# An antibody Fv against a Synechococcus DUF3764 protein

This site on the DUF3764 domain-containing protein from an unclassified Synechococcus posed a problem of mixed chemistry. Its helices and adjoining loop presented a phenylalanine and a proline among glutamates, a lysine and an arginine, so a binder had to cover nonpolar surface while accommodating charges of both signs. All structures and effects described here were computed rather than measured, with each effect reflecting how a predicted interface was rated.

Target sequence: MLTHIVTFDLAVPYSQWLEGFDAHAAKRTEFGITTVFRGKAADADDKVCVILQAEPGVLERFMEASAEAMKDAGHKPETTQVKVYTA

Starting Fv: VH: DVQLQESGPSLVKPSQTLSLTCSVTGDSVSSGAWSWIRKFPGNRLEYMGYVDSDGDTHYNPSLKSRISITRDTSKNQYYLDLNSVTTEDTATYYCANIAFNYWGQGTLVTVSA VL: DIVLTQSPATLSVTPGNSVSLSCRASQSVSIYLHWYQQKSHESPRLLIKAASTRESGIPSRFSGSGSGTDFTLSINSVETEDFGMYFCQQVKTWTVTFGGGTKLEIK

Co-folded model of the target and the binder:
């Protein structure tokens, strides 16, 4: 189980992205992806941080398979940064 | 505990469809993503593809015209169909979850006249 | 597809000696590389996940190292039960790929 800190910028309002993110929770759970945190930068509405836990490679493969859906949900894919941690 | 078990014929004739079943216990097929892998004689392993929680599929491009992975959530099973087989499809076939931490025991399928 | 090249193809060792197995990726897979042991007529047994994390129940004589394109599985003081095939697997891309394997055999 790895912990992923994922940050990216939005092309849509945070509230719109958030509604879509929360509505997709069942899909993430089915891949074994647990949401630990989701939120925005304290000083910007278009900068998101999510903290996700998954087995190695699962999140990366999930994101690759979902790239079009994430762009449609308002991600700016070129802004995505992932930092990976283990306990 | 999650357990996977392959079942199906051990012998298939060339040009026929190879059809296998993976039975899942300890987890729901509708709550995960599930894979097929095969090992050829000579120990080469090949990832075949997966079916996700919505029933959407992702296949190895080398198999795309011949492969189908489906599921039946009411039976808690998922399936492999490989069309138009040749002797080069002789392999041990495994089911596994998307994270590869659960594998079936494997089933040898021989394609022979 | 990401090609994984394992070397050597066969490694002969006297029990009690230590060995290292190599896996090289055609492009970076970060830490997303697994090591498996497989004995005849058995399913693959996960040894090391994410380059260096030993799976639960795997003896401490097994260790993994590396990131990016170069990875090593080390077996300290090989035991007779360790003989068999060893595979690396990259899990970074959705078309998951495997190395060609290294056969570990008794010298």
């Amino acid at each position: 189980m790895l912990t992923h800190i994922v940050t990216f910028d939005l092309a849509v309002p945070y509230s719109q992205w958030l509604e879509g993110f929360d509505a997709h929770a069942a899909k993430r759970t089915e891949f074994g992806i647990t949401t630990v945190f989701r939120g925005k930068a304290a000083d910007a509405d278009d900068k998101v941080c999510v903290i996700l836990q998954a087995e190695p490679g699962v999140l990366e493969r999930f994101m690759e398979a979902s790239a079009e859906a994430m762009k449609d949900a308002g991600h700016k894919p070129e802004t995505t940064q992932v930092k990976v941690y283990t306990a | 505990d999650v357990q996977l078990q392959e079942s199906g014929p051990s012998l298939v004739k060339p040009s026929q469809t190879l059809s296998l079943t993976c039975s899942v216990t300890g987890d729901s097929v509708s709550s995960g993503a599930w894979s097929w892998i095969r090992k050829f004689p000579g120990n080469r392993l090949e990832y075949m593809g997966y079916v996700d929680s919505d029933g959407d599929t992702h296949y190895n491009p080398s198999l795309k015209s011949r492969i189908s992975i489906t599921r039946d959530t009411s039976k808690n099973q998922y399936y492999l169909d490989l069309n138009s087989v040749t002797t080069e499809d002789t392999a041990t076939y495994y089911c596994a979850n998307i994270a590869f931490n659960y594998w079936g025991q494997g089933t040898l399928v021989t394609v022979s006249a | 597809d990401i090609v994984l090249t394992q070397s050597p193809a066969t490694l002969s060792v006297t029990p009690g000696n230590s060995v290292s197995l190599s896996c090289r990726a055609s492009q970076s897979v970060s830490i997303y590389l697994h090591w498996y042991q497989q004995k005849s007529h058995e399913s693959p047994r996960l040894l090391i996940k994410a380059a260096s994390t030993r799976e639960s129940g795997i003896p401490s004589r097994f260790s993994g190292s590396g990131s990016g394109t170069d990875f090593t599985l080390s077996i300290n003081s090989v035991e007779t039960e360790d003989f068999g095939m060893y595979f690396c697997q990259q899990v970074k891309t959705w078309t998951v790929t495997f190395g060609g394997g290294t056969k570990l055999e008794i010298k």

HC and LC mark the binder's heavy and light chains, each numbered sequentially rather than by an antibody scheme.

## CDR-L1 and the end of CDR-H2

With LC Tyr32 changed to Leu, the first design was predicted to bind more weakly than the starting Fv. The tyrosine had lain against target Pro56, Gly57 and Glu60 and hydrogen-bonded to that glutamate. The variant could not be placed reliably, but a branched side chain probably covered this stretch less well than a flat ring.

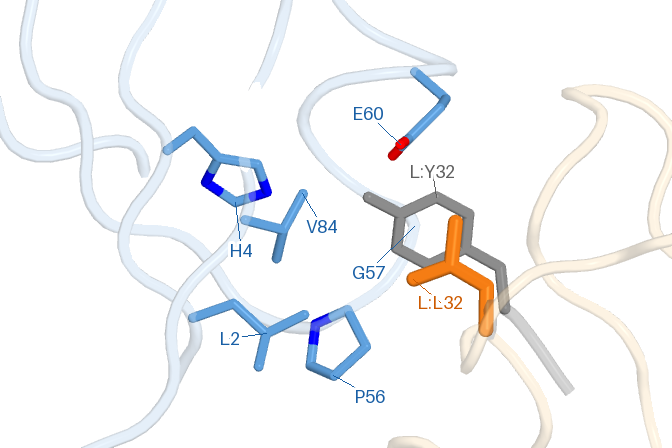
LC Tyr32 (gray) to Leu (orange), with target residues including Pro56, Gly57 and Glu60 in blue. Throughout, dashed lines are the polar contacts of just the one model drawn; the text follows the consensus of the predictions, so the two can differ.

Substituting HC His58 to Lys left the modelled interaction about the same. Both side chains touched target Ala65, suggesting that this contact did not depend on the imidazole ring. Histidine was retained.

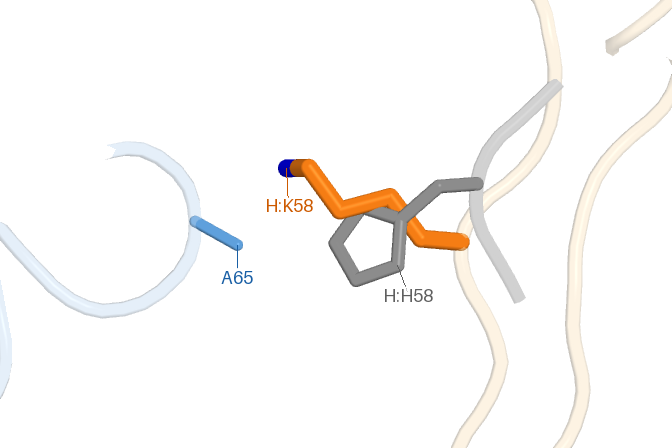
HC His58 to Lys beside target Ala65.

## Around target Arg61

LC Val96 to Glu made the modelled interaction much weaker. This CDR-L3 valine had rested against target Arg61. Although glutamate can pair with arginine, no dependable pose emerged, and the cost of stripping water from a carboxylate may have outweighed any attraction.

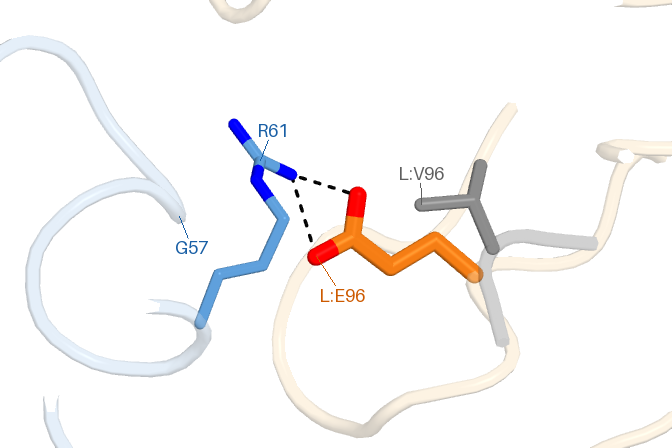
LC Val96 to Glu with target Gly57 and Arg61.

The design carrying HC Phe100 to Trp was predicted to bind far more weakly. The CDR-H3 phenylalanine had only grazed target Arg61, which hardly explained so large a loss. The variant's placement was uncertain, but the larger indole may have crowded neighbouring binder residues.

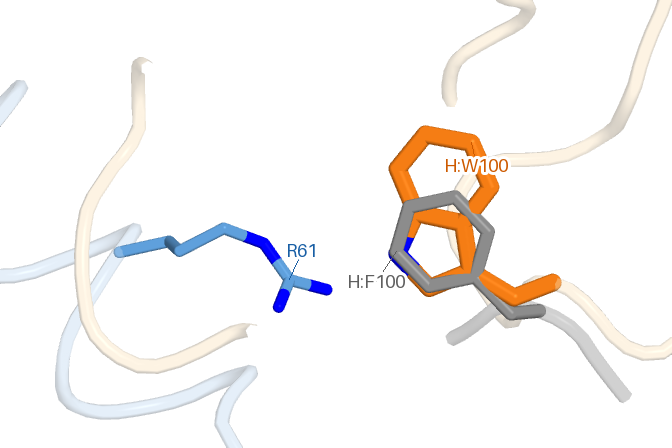
HC Phe100 to Trp near target Arg61.

Changing HC Ile98 to Asp also weakened the modelled interaction sharply. Isoleucine had leaned on target Phe31 while forming a backbone hydrogen bond with target Arg61. Aspartate gave no convincing complex, plausibly because a short, charged side chain was a poor partner for the phenyl ring.

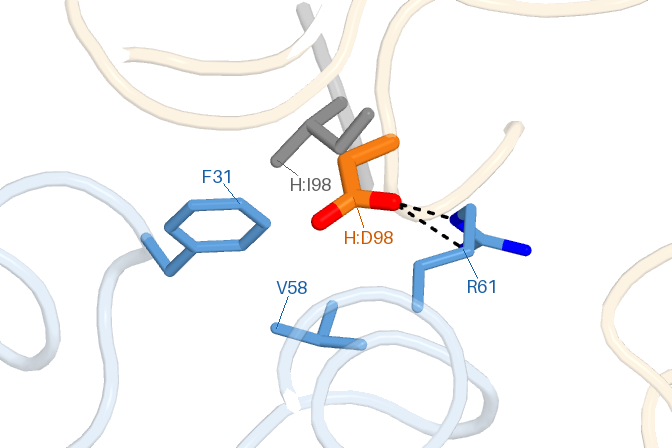
HC Ile98 to Asp with target Phe31, Val58 and Arg61.

For LC Val91 to Ala, the prediction was much weaker binding. The valine had made a backbone hydrogen bond with target Arg61, which alanine could in principle also make. The variant's pose was unresolved, so a role for valine's branches in supporting CDR-L3 remained an inference.

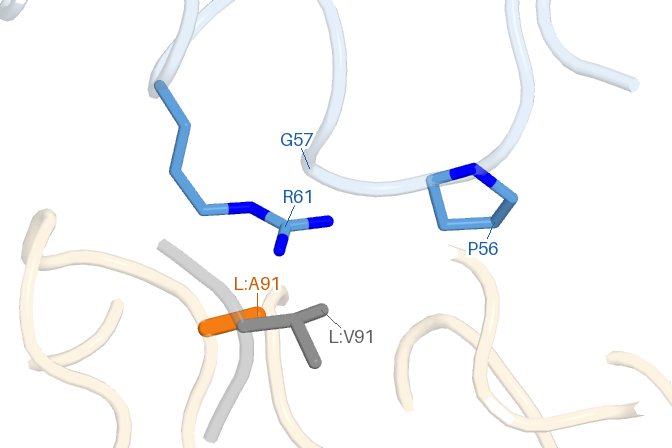
LC Val91 to Ala, laid onto the earlier pose, with target Pro56, Gly57 and Arg61.

## Along the target loop from Glu55 to Gly57

LC Tyr32 to Arg was predicted to bind far more weakly than the starting Fv, still the best design so far. Arginine offered a charge complementary to target Glu60, yet yielded no trustworthy pose. As with leucine, losing the ring over target Pro56 and Gly57 was a likely cause.

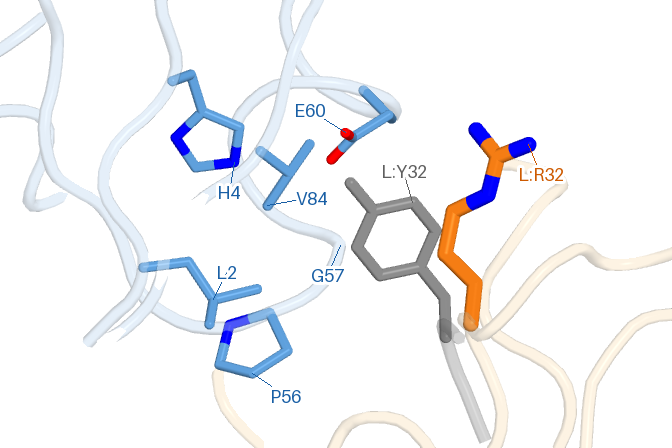
LC Tyr32 to Arg, superimposed on the earlier pose, with target Pro56, Gly57 and Glu60.

The modelled interaction got weaker with HC Ala99 to Asp. Alanine had sat against target Glu55, so the substitution probably brought two negative charges together, although the new geometry was too uncertain to confirm this.

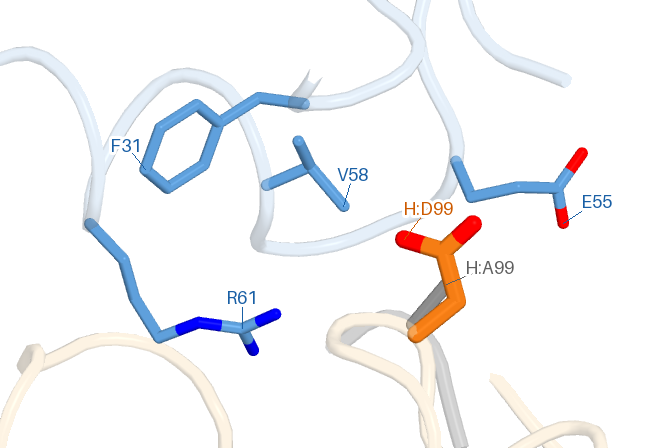
HC Ala99 to Asp among target Phe31, Glu55, Val58 and Arg61.

When LC Val91 was changed to Phe, the modelled interaction became much weaker. No reliable arrangement was found. The ring may have been too bulky for a position whose backbone had approached target Arg61 closely enough to hydrogen-bond.

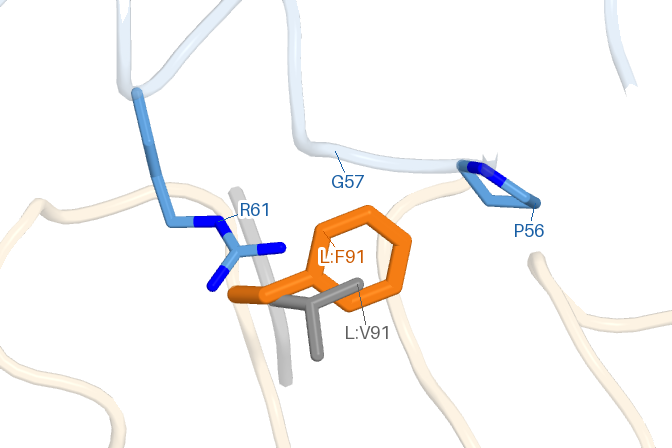
LC Val91 to Phe, overlaid on the earlier pose, with target Pro56, Gly57 and Arg61.

LC Val91 to Tyr was likewise predicted to bind far more weakly, again without a settled pose. With alanine and both aromatics faring badly, the position seemed to need a side chain of about valine's size, perhaps to hold the backbone toward target Arg61.

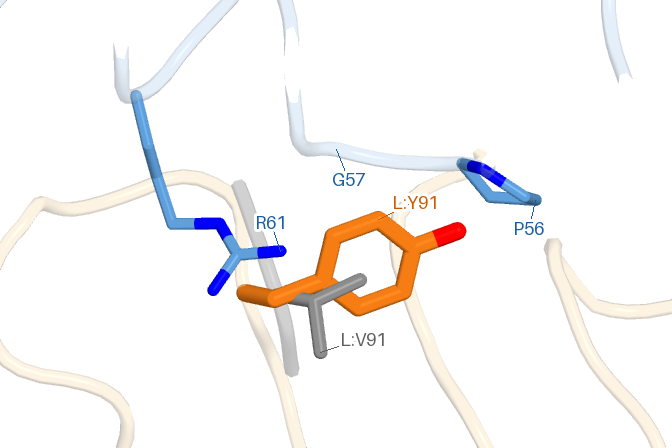
LC Val91 to Tyr, placed on the earlier pose, with target Pro56, Gly57 and Arg61.

With LC Tyr32 to Phe, the design was predicted to bind more tightly. The ring kept its contacts with target Pro56, Gly57 and Glu60, while the hydrogen bond to Glu60 disappeared. Together with the leucine and arginine results, this suggested that the aromatic face mattered and that the hydroxyl did not repay the cost of shedding water. This became the best design so far.

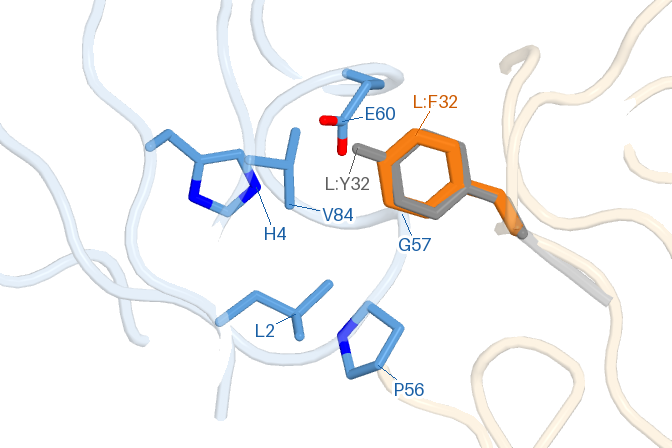
LC Tyr32 to Phe beside target Pro56, Gly57 and Glu60.

## CDR-H3 and the light-chain loops

On that background, HC Ile98 to Tyr strengthened the modelled interaction. Tyrosine preserved the contact with target Phe31 and the backbone hydrogen bond with Arg61, and also lay against target Val58 and Arg61. Its broad ring probably filled space that isoleucine, let alone aspartate, could not.

Elsewhere, HC Gly32 gained a backbone-to-backbone hydrogen bond with target Glu30, a residue that no longer lay close to the like charge of HC Asp52 or packed against HC Ser53. LC Trp94 traded its contact with target Arg61 for one with Ala65. The substitution was carried forward alongside LC Phe32.

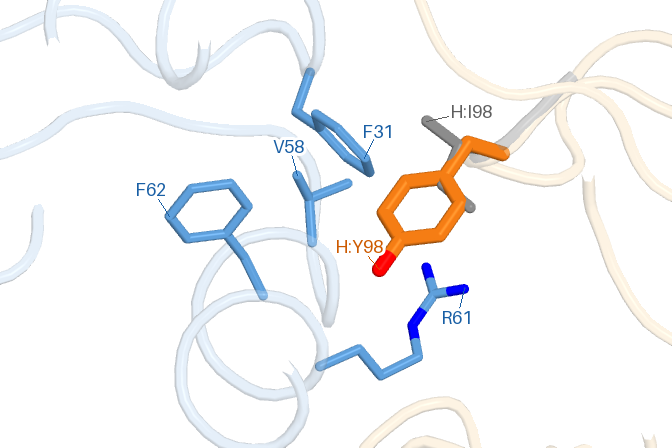
HC Ile98 to Tyr among target Phe31, Val58, Arg61 and Phe62.

Reverting LC Phe32 to Tyr gave weaker predicted binding than the best design so far. The hydrogen bond to target Glu60 returned, and the ring touched the same residues. Across the interface, target Glu30 exchanged its backbone hydrogen bond with HC Gly32 for one with HC Ser53 and again lay near HC Asp52. Phenylalanine, now favored in both backgrounds, stayed.

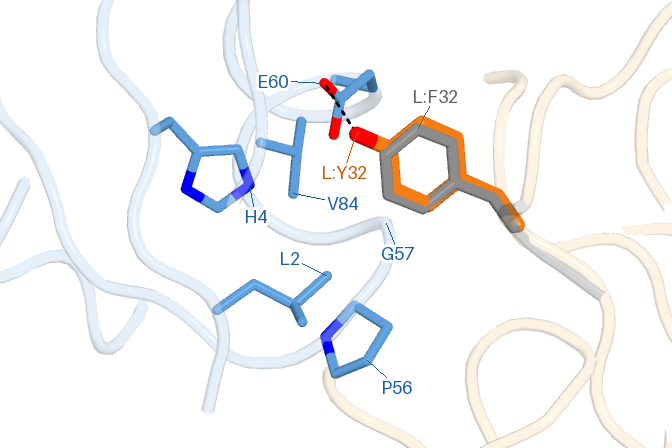
LC Phe32 to Tyr beside target Pro56, Gly57 and Glu60.

LC Ala50 to Ser weakened the modelled interaction. Both versions of this CDR-L2 residue met target Pro56, so the contacts alone did not explain the difference. A hydroxyl may simply have been less welcome than a methyl group beside the nonpolar proline ring.

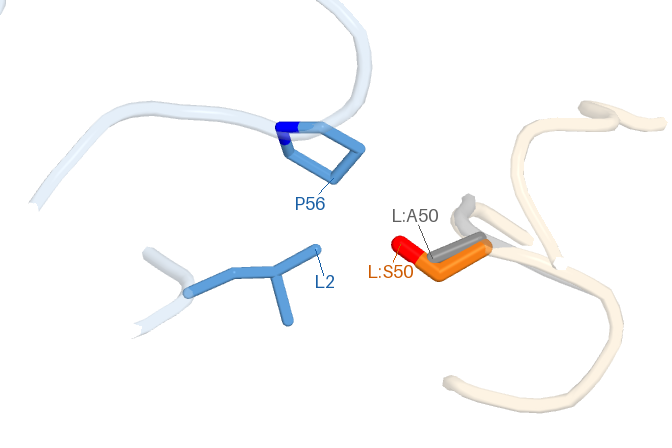
LC Ala50 to Ser with target Leu2 and Pro56.

The design with LC Val96 to Thr was also predicted to bind more weakly. Valine had touched target Arg61, whereas threonine, similar in shape but polar, made no consistent target contact. LC Val91 lost its backbone hydrogen bond with that arginine, LC His34 its contact with target Pro56, and HC Gly32 its bond with target Glu30.

Gains elsewhere did not compensate: HC Ser53 met target Glu30, HC His58 met target Ala65, and HC Tyr98 hydrogen-bonded to the backbone of target Phe62. Like the glutamate result, this pointed to a preference for a nonpolar side chain, and valine was kept.

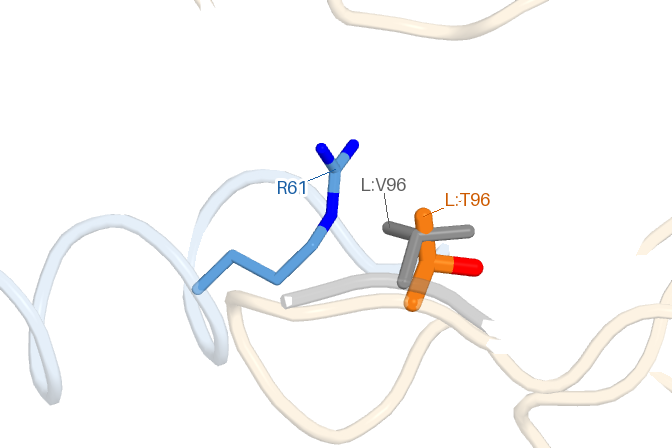
LC Val96 to Thr near target Arg61.

## CDR-H2 and the target helix from Lys27 to Phe31

After HC Asp52 was changed to Ala, the modelled interaction got stronger. Aspartate had formed a salt bridge with target Lys27 and touched Phe31, and alanine kept only the latter contact. HC Ser53 gained hydrogen bonds with target Lys27, through both backbone and side chain, and a backbone bond with target Glu30, while HC Gly32 lost its bond to that glutamate. HC Asp54 lost both its salt bridge with target Lys27 and its unfavorable proximity to Glu30.

Removing a carboxylate beside a phenyl ring may have let this acidic loop settle more comfortably, even at the price of those salt bridges. The substitution was kept.

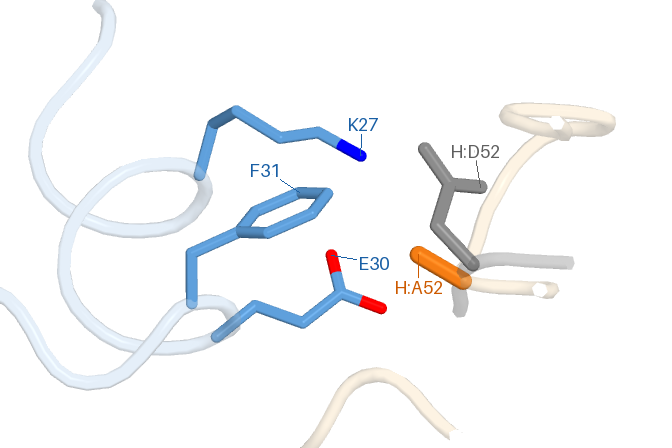
HC Asp52 to Ala with target Lys27, Glu30 and Phe31.

## The interface as a whole

The best design overall combined LC Tyr32 to Phe, HC Ile98 to Tyr and HC Asp52 to Ala. Its interface was modelled with confidence, and it was predicted to bind far more tightly than the starting Fv.

Final Fv: VH: DVQLQESGPSLVKPSQTLSLTCSVTGDSVSSGAWSWIRKFPGNRLEYMGYVASDGDTHYNPSLKSRISITRDTSKNQYYLDLNSVTTEDTATYYCANYAFNYWGQGTLVTVSA VL: DIVLTQSPATLSVTPGNSVSLSCRASQSVSIFLHWYQQKSHESPRLLIKAASTRESGIPSRFSGSGSGTDFTLSINSVETEDFGMYFCQQVKTWTVTFGGGTKLEIK

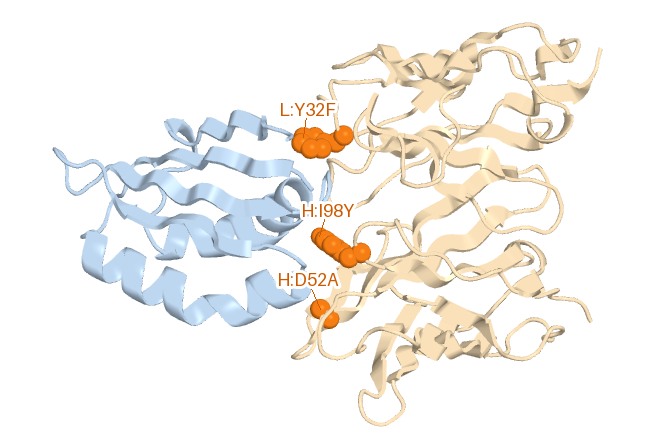
The final complex, with the target in pale blue, the binder in pale orange and the substituted side chains as orange spheres.

The predictions favored aromatic rings at two positions: phenylalanine at LC 32, over target Pro56, Gly57 and Glu60, and tyrosine at HC 98, spanning target Phe31, Val58 and Arg61. Around that arginine, they preferred valine at LC 91 and LC 96 and phenylalanine at HC 100. Alanine suited HC 52, HC 99 and LC 50, against target Phe31, Glu55 and Pro56 respectively.

Polar contacts complemented this packing, although none of the following binder positions was varied. HC Ser53 hydrogen-bonded to target Lys27 and Glu30, and salt bridges joined HC Asp56 to target Lys27, HC Arg71 to target Glu30 and LC Lys49 to target Glu55.

The predictions argued against removing the ring at LC 32, resizing LC 91 or enlarging HC 100. They also disfavored carboxylates or hydroxyls at the small nonpolar contacts where these were tried, even when an opposite charge on the target lay nearby.